Editing a nanobody against an elongation factor Tu-type domain

The starting design was a nanobody of 114 residues, modelled with all three of its binding loops (CDR1, CDR2 and CDR3) touching a eukaryotic elongation factor Tu-type domain-containing protein. All structures and binding effects described here were computed, and none was measured in a laboratory.

Target sequence: MAVFPCKLRILPEMIFNKRAPIVVGVRVEAGIVRVGTPICVPSRECVHLGRIFSIESNHKPVEEARTGMEVCIRIDPTDGETPKLYGRHFDLNDLLVSKISRESIDVMKEYFRSDLKKEDWKLMIELKESLDIS

Starting nanobody: QVQLVESGGGLVQAEGSLRLSCLVSGDIGRYYVLGWYRQAPGKQREFVARISTDGSTDYADSVRGRFTISKDNSKKTLYLQMGSLQPEDTAVYYCRLTTSRSYWGQGTQVTVSS

Folding the sequences together gives this model.
Amino acid sequence: MAVFPCKLRILPEMIFNKRAPIVVGVRVEAGIVRVGTPICVPSRECVHLGRIFSIESNHKPVEEARTGMEVCIRIDPTDGETPKLYGRHFDLNDLLVSKISRESIDVMKEYFRSDLKKEDWKLMIELKESLDIS
Amino acid sequence: QVQLVESGGGLVQAEGSLRLSCLVSGDIGRYYVLGWYRQAPGKQREFVARISTDGSTDYADSVRGRFTISKDNSKKTLYLQMGSLQPEDTAVYYCRLTTSRSYWGQGTQVTVSS
């Protein structure tokens, strides 16, 4: 599956729901966040939070948000996984990133190469190293 | 169309108690944070307490254990129960609603005499 690279910073005043679903305001620090993106926390042993169910900008649903935007995201847990909690498993000091994989990187190279800018590909390389992907 | 109206402020003796209310009107959506902030004369506005949609709360260290934030969804009202009040708690207290943007009330004065 295609996974667009993103790096998100939680906005301290925008912790709307701390438990499943996790609903927080974020600034997109780098890359592109899209509905469906799997999210993990590298600084917490890459704990998987779930998938982005929805993104809102100014109370309106959007399908994606790019670097510099501040949006509200809802992260739903994956079936069969224990839900994660803001404050217990991660907090505002942790960055959230796309949970990319070798498979997702290959899909992006093959089918979505022109959809990413140079800086997005640099982020992909950064995340590949952070997530210890061969 | 979102409006926030604070009430319950006043003059109280040190070690006394007050309960602040904030009536929230308008469509605030499914996910939000409600909070209290305060501003003393000559100081910047500071965080006091907040409560999220799911009922989870956060407090500034200076008020933890003395103040309790709560909400009543049926009355669309945010509360701040203030106990063990000290003169340094004297300030204008503001209600804040945060969604994808922030809304502020006009404030209510709390004065704690020694």

Numbering runs sequentially along each chain rather than by an antibody scheme. In CDR1, Tyr31 and Val33 lay against target Phe16, while Arg30 sat near the like charge of target Arg74. CDR2 followed the target from Ile15 to Lys18, hydrogen bonding to its backbone, and binder Asp58 formed a salt bridge with Lys18. In CDR3, Arg96 paired with target Glu13, and Thr99 and Ser100 met target His59. Each candidate was made from the best design so far, called the baseline, and compared with it.

The edit p.Ser56Asp, in CDR2, was predicted to be neutral. Serine had rested against target Lys18, and aspartate added a salt bridge to it. However, binder Asp58 lost its own bridge to that lysine, and binder Ser52 lost its contacts, so the new charge apparently just replaced an existing partner. The baseline was unchanged.

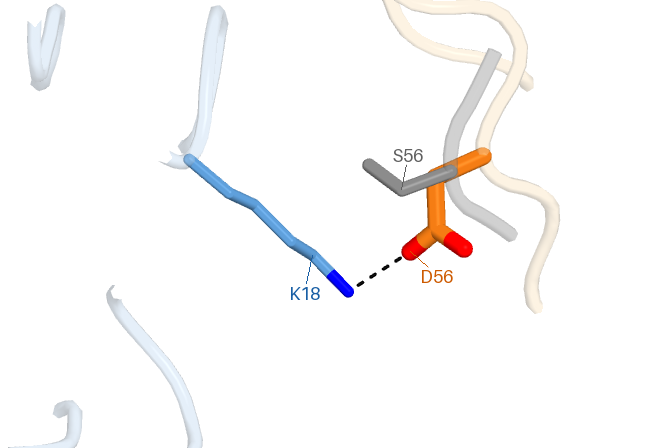
The edit p.Ser56Asp beside target Lys18, with the old side chain gray, the new one orange and target residues blue. Each close-up shows one of several predicted models, with close polar atoms joined by dashes; the text follows the consensus of the predictions, so the two can differ.

With p.Asp54Pro, also in CDR2, the candidate came out far behind in the prediction. Aspartate had touched target Asn17 and hydrogen bonded to the backbone of Lys18. With proline, no reliable binding arrangement emerged. Proline restricts the backbone and lacks an amide hydrogen, which may have distorted this turn.

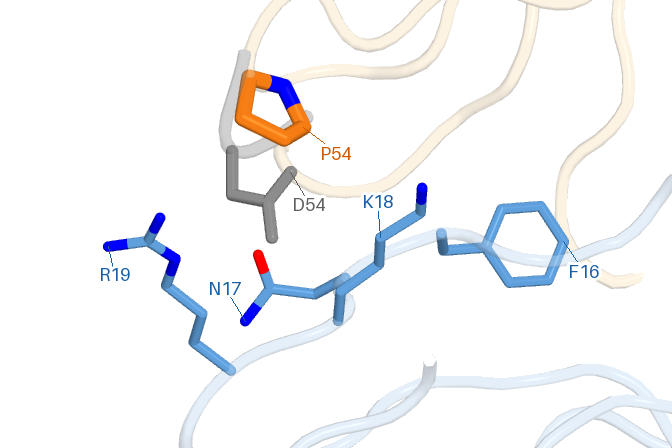
The edit p.Asp54Pro with target Phe16, Asn17, Lys18 and Arg19.

The CDR1 edit p.Ile28Leu was predicted to be tolerated, with no real gain. Isoleucine had only grazed target His59, and leucine made no lasting contact. Swapping similar side chains at the edge of the interface seemed to matter little, and isoleucine stayed.

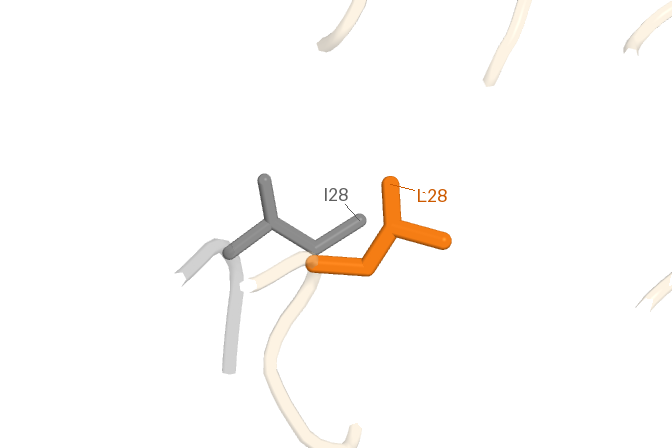
The edit p.Ile28Leu, with no target residue close enough to be drawn.

The pair p.Ser52Asn + p.Thr98Ile, in CDR2 and CDR3, was computed to be favorable and became the baseline. Asn52 gave up serine's hydrogen bond to the backbone of target Ile15 and only brushed the surface. Ile98 settled against target Glu13, which threonine had scarcely reached. Elsewhere, binder Arg30 gained a salt bridge to target Glu56, Tyr31 leaned on the same glutamate, and Asp54 gained a backbone hydrogen bond to target Phe16. The benefit may reflect this wider adjustment, and neither edit can be credited alone.

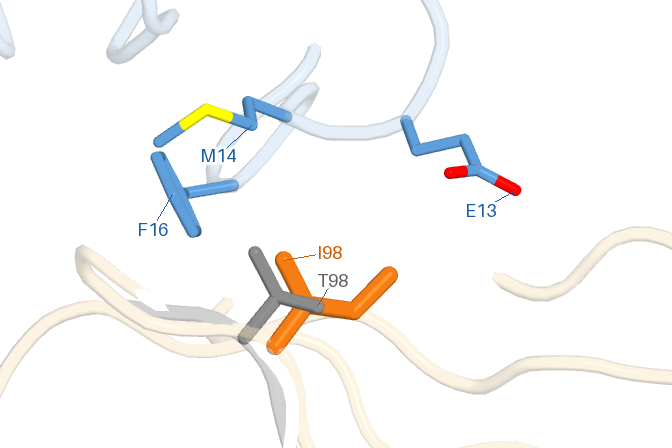
The edit p.Thr98Ile with target Glu13, Met14 and Phe16.

The candidate carrying p.Tyr31Ala in CDR1 was much less likely to bind, by the model. The tyrosine ring had covered target Phe16, Val23, Glu56 and Cys72, spanning a loop and the neighboring strands. Alanine gave no dependable complex, probably because a methyl group cannot cover that largely nonpolar patch.

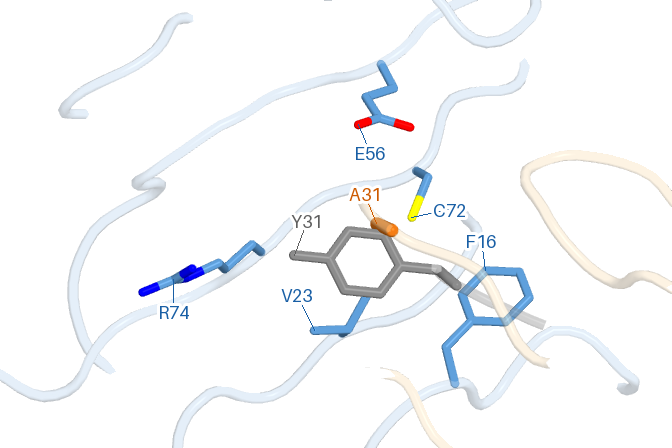
The edit p.Tyr31Ala with target Phe16, Val23, Glu56, Cys72 and Arg74.

In CDR2, p.Asp54Ile was predicted to be strongly deleterious. Aspartate's contacts with target Phe16, Asn17 and Lys18 gave way to an uncertain placement of the whole nanobody. Isoleucine branches close to the backbone and, like proline, may have suited the turn poorly.

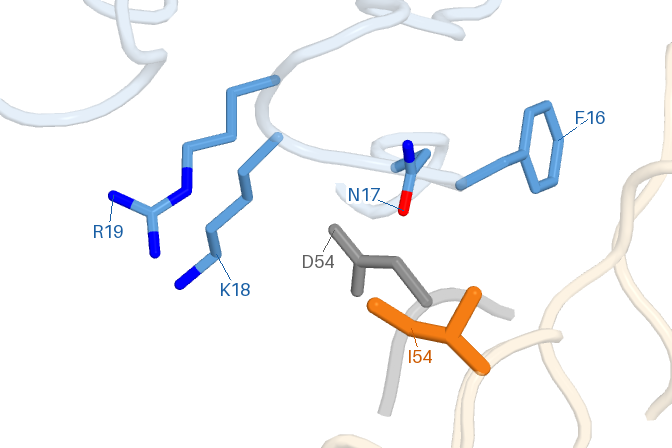
The edit p.Asp54Ile with target Phe16, Asn17, Lys18 and Arg19.

Combining p.Thr53Ile + p.Thr99Ile, in CDR2 and CDR3, was computed to be highly unfavorable. Thr53 had lain against target Phe16, with a hydrogen bond between their backbones, and Thr99 had rested on target His59. The model could not place this candidate with confidence. Each edit replaced a hydroxyl with a bulkier nonpolar group, but either or both could have been responsible.

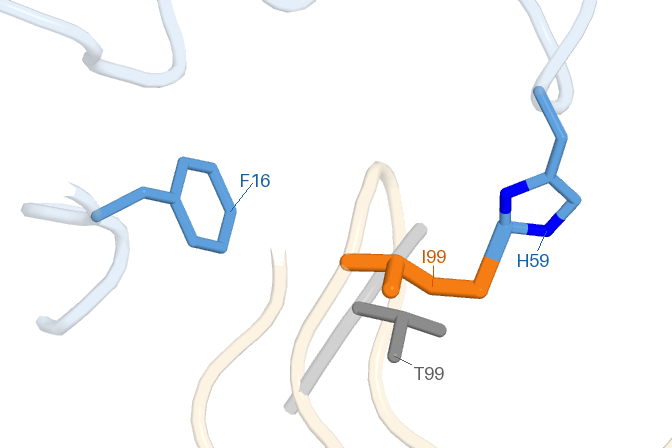
The edit p.Thr99Ile with target Phe16 and His59.

The CDR3 edit p.Ser100Met came out far ahead in the prediction and was carried forward. Serine had hydrogen bonded to target His59. Methionine instead nestled among target Met14, Phe16, Gly25, Glu70, Val71 and Cys72. Binder Arg50 also gained hydrogen bonds to the backbone of target Glu13 and Ile15, while Ile98 came away from Glu13. The long, flexible, nonpolar side chain appeared to fill a hollow between loop and strands that serine could not reach.

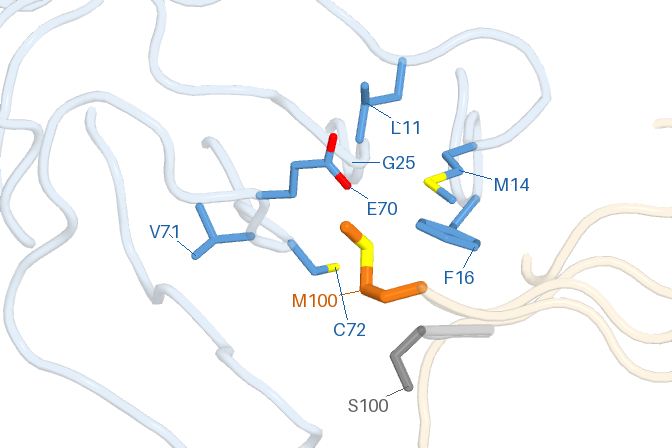
The edit p.Ser100Met with target Leu11, Met14, Phe16, Gly25, Glu70, Val71 and Cys72.

Together, p.Tyr31Lys + p.Asp58Ile, in CDR1 and CDR2, were predicted to be severely damaging, and no convincing complex was found. The first put a positive charge where the ring had covered target Phe16, Val23 and Cys72. The second removed the charge that paired with target Lys18. Both were plausible liabilities, and this candidate could not separate them.

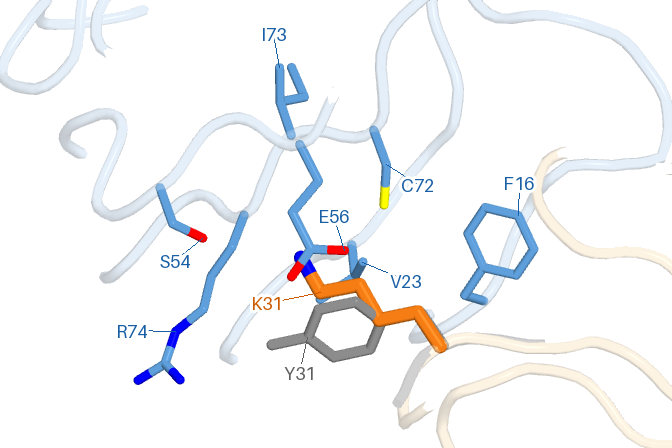
The edit p.Tyr31Lys, laid onto the earlier design's pose, with target Phe16, Val23, Glu56, Cys72 and Arg74 among the residues drawn.

The candidate with p.Asn52Phe + p.Arg96Asp, in CDR2 and CDR3, came out behind in the prediction. Phe52 pressed against target Phe16 and Lys18, which asparagine had only skimmed. Asp96, however, lost arginine's salt bridge to target Glu13, and hydrogen bonds from binder Tyr37 and Arg50 to that loop disappeared. Placing an acid near a glutamate was a likely cost, although neither edit was tested alone.

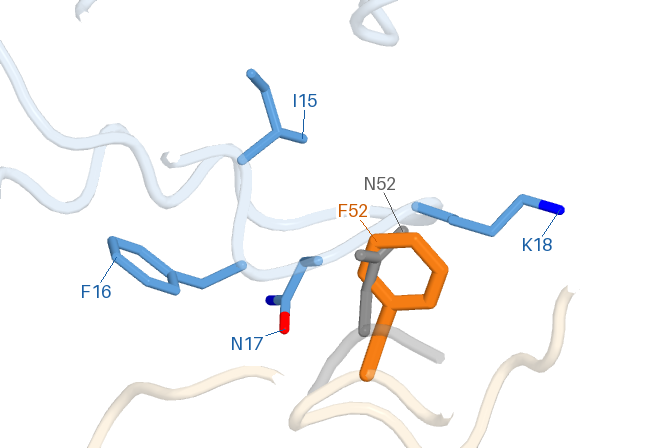
The edit p.Asn52Phe with target Ile15, Phe16, Asn17 and Lys18.

In CDR3, p.Met100Val made binding much less likely, by the model. Valine left the hollow that methionine had filled and touched only target His59, and the hydrogen bonds from binder Tyr37 and Arg50 were lost. Being nonpolar was evidently not enough, since valine, like serine, seemed too short.

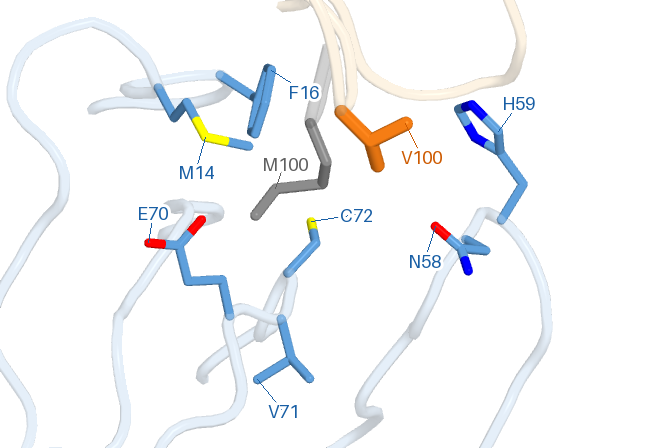
The edit p.Met100Val with target Met14, Phe16, His59, Glu70, Val71 and Cys72 among the residues drawn.

The prediction for p.Arg50Ile, in CDR2, was essentially neutral, so the baseline stood. Arginine's hydrogen bonds to the backbone of target Glu13 and Ile15 vanished, and isoleucine found no stable contact. Binder Asp58 also lost its bridge to target Lys18, while Ser56 moved against that lysine. These polar contacts appeared dispensable here, perhaps because water can satisfy exposed groups about as well.

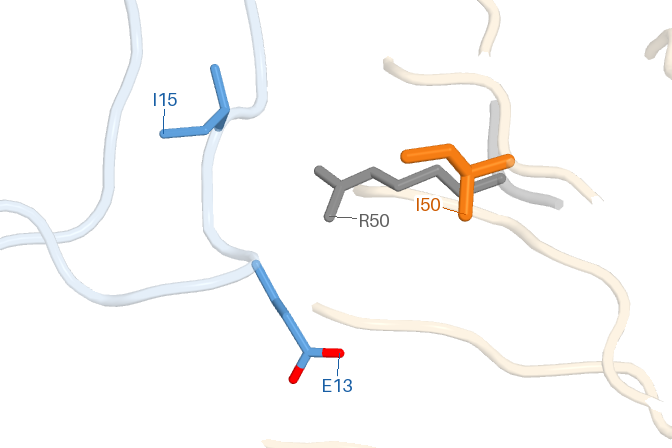
The edit p.Arg50Ile with target Glu13 and Ile15.

The CDR1 edit p.Val33Pro was computed to be very unfavorable. Valine had sat against target Phe16, whereas proline left the binding arrangement unresolved. Its ring may have disturbed the binder's backbone as well as that contact.

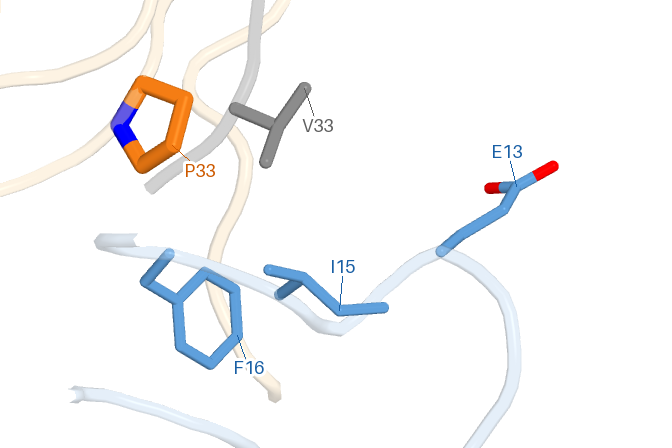
The edit p.Val33Pro with target Glu13, Ile15 and Phe16.

On its own, p.Asp58Ile in CDR2 was predicted to be highly deleterious. The salt bridge to target Lys18 disappeared with no lasting contact from isoleucine, and binder Tyr31 slipped off target Glu56 and Cys72. Because the same bridge had been lost harmlessly in other candidates, the contacts did not fully explain so large a drop.

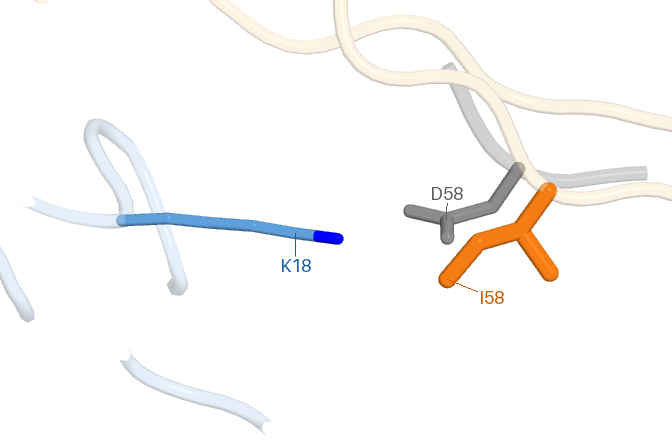
The edit p.Asp58Ile with target Lys18.

The CDR2 edit p.Asp54Tyr was predicted to be beneficial and was kept. Aspartate's hydrogen bonds along target Phe16 to Lys18 were replaced by a ring lying against target Asn17 and Pro21. Binder Asn52 now hydrogen bonded to target Asn17 and the backbone of Phe16, although the bonds from binder Tyr37 and Arg50 were lost. Position 54 therefore did not require an acid. Tyrosine may have succeeded where proline and isoleucine failed because it offers a broad surface without crowding the backbone.

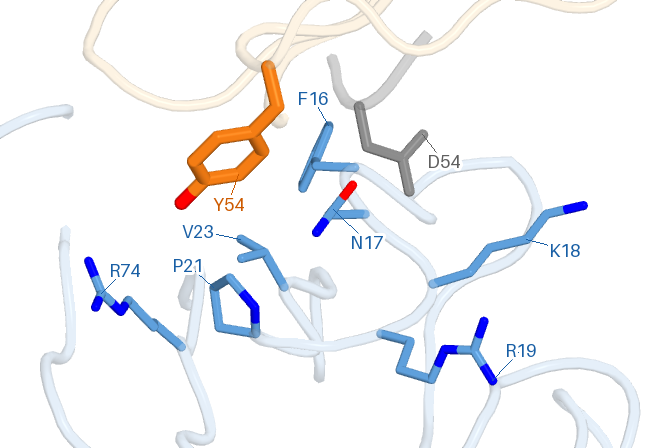
The edit p.Asp54Tyr with target Phe16, Asn17, Lys18 and Pro21 among the residues drawn.

The best design overall carried p.Ser52Asn + p.Asp54Tyr + p.Thr98Ile + p.Ser100Met. It came out far ahead of the start in the prediction, with a confidently modelled interface.

Final nanobody: QVQLVESGGGLVQAEGSLRLSCLVSGDIGRYYVLGWYRQAPGKQREFVARINTYGSTDYADSVRGRFTISKDNSKKTLYLQMGSLQPEDTAVYYCRLITMRSYWGQGTQVTVSS

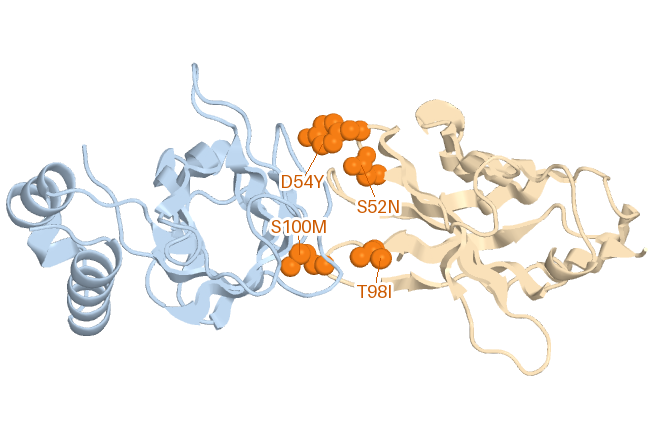
The final complex, with the target pale blue, the binder pale orange and the side chains that differ from the start as orange spheres.

Against this target, the predictions favor a binder that surrounds target Phe16 and reaches the adjacent strands. That means an aromatic ring at binder position 31, a compact valine at 33, and a long, flexible nonpolar side chain at 100, where methionine gave the largest computed gain. In CDR2 they favor tyrosine at 54 against target Pro21, with Asn52 supplying hydrogen bonds beside it. Binder Arg30 and Arg96 complement target Glu56 and Glu13, and Thr99 rests on target His59, though none of these was changed alone. Binder Asp58 is worth keeping even though its role is unclear, while positions 28, 50 and 56 tolerated the edits tried. The predictions disfavor short side chains at 31 or 100, proline at 33 or 54, and isoleucine at 54 or 58. With less certainty, they also disfavor lysine at 31, an acid at 96, and isoleucine at 53 and 99 together.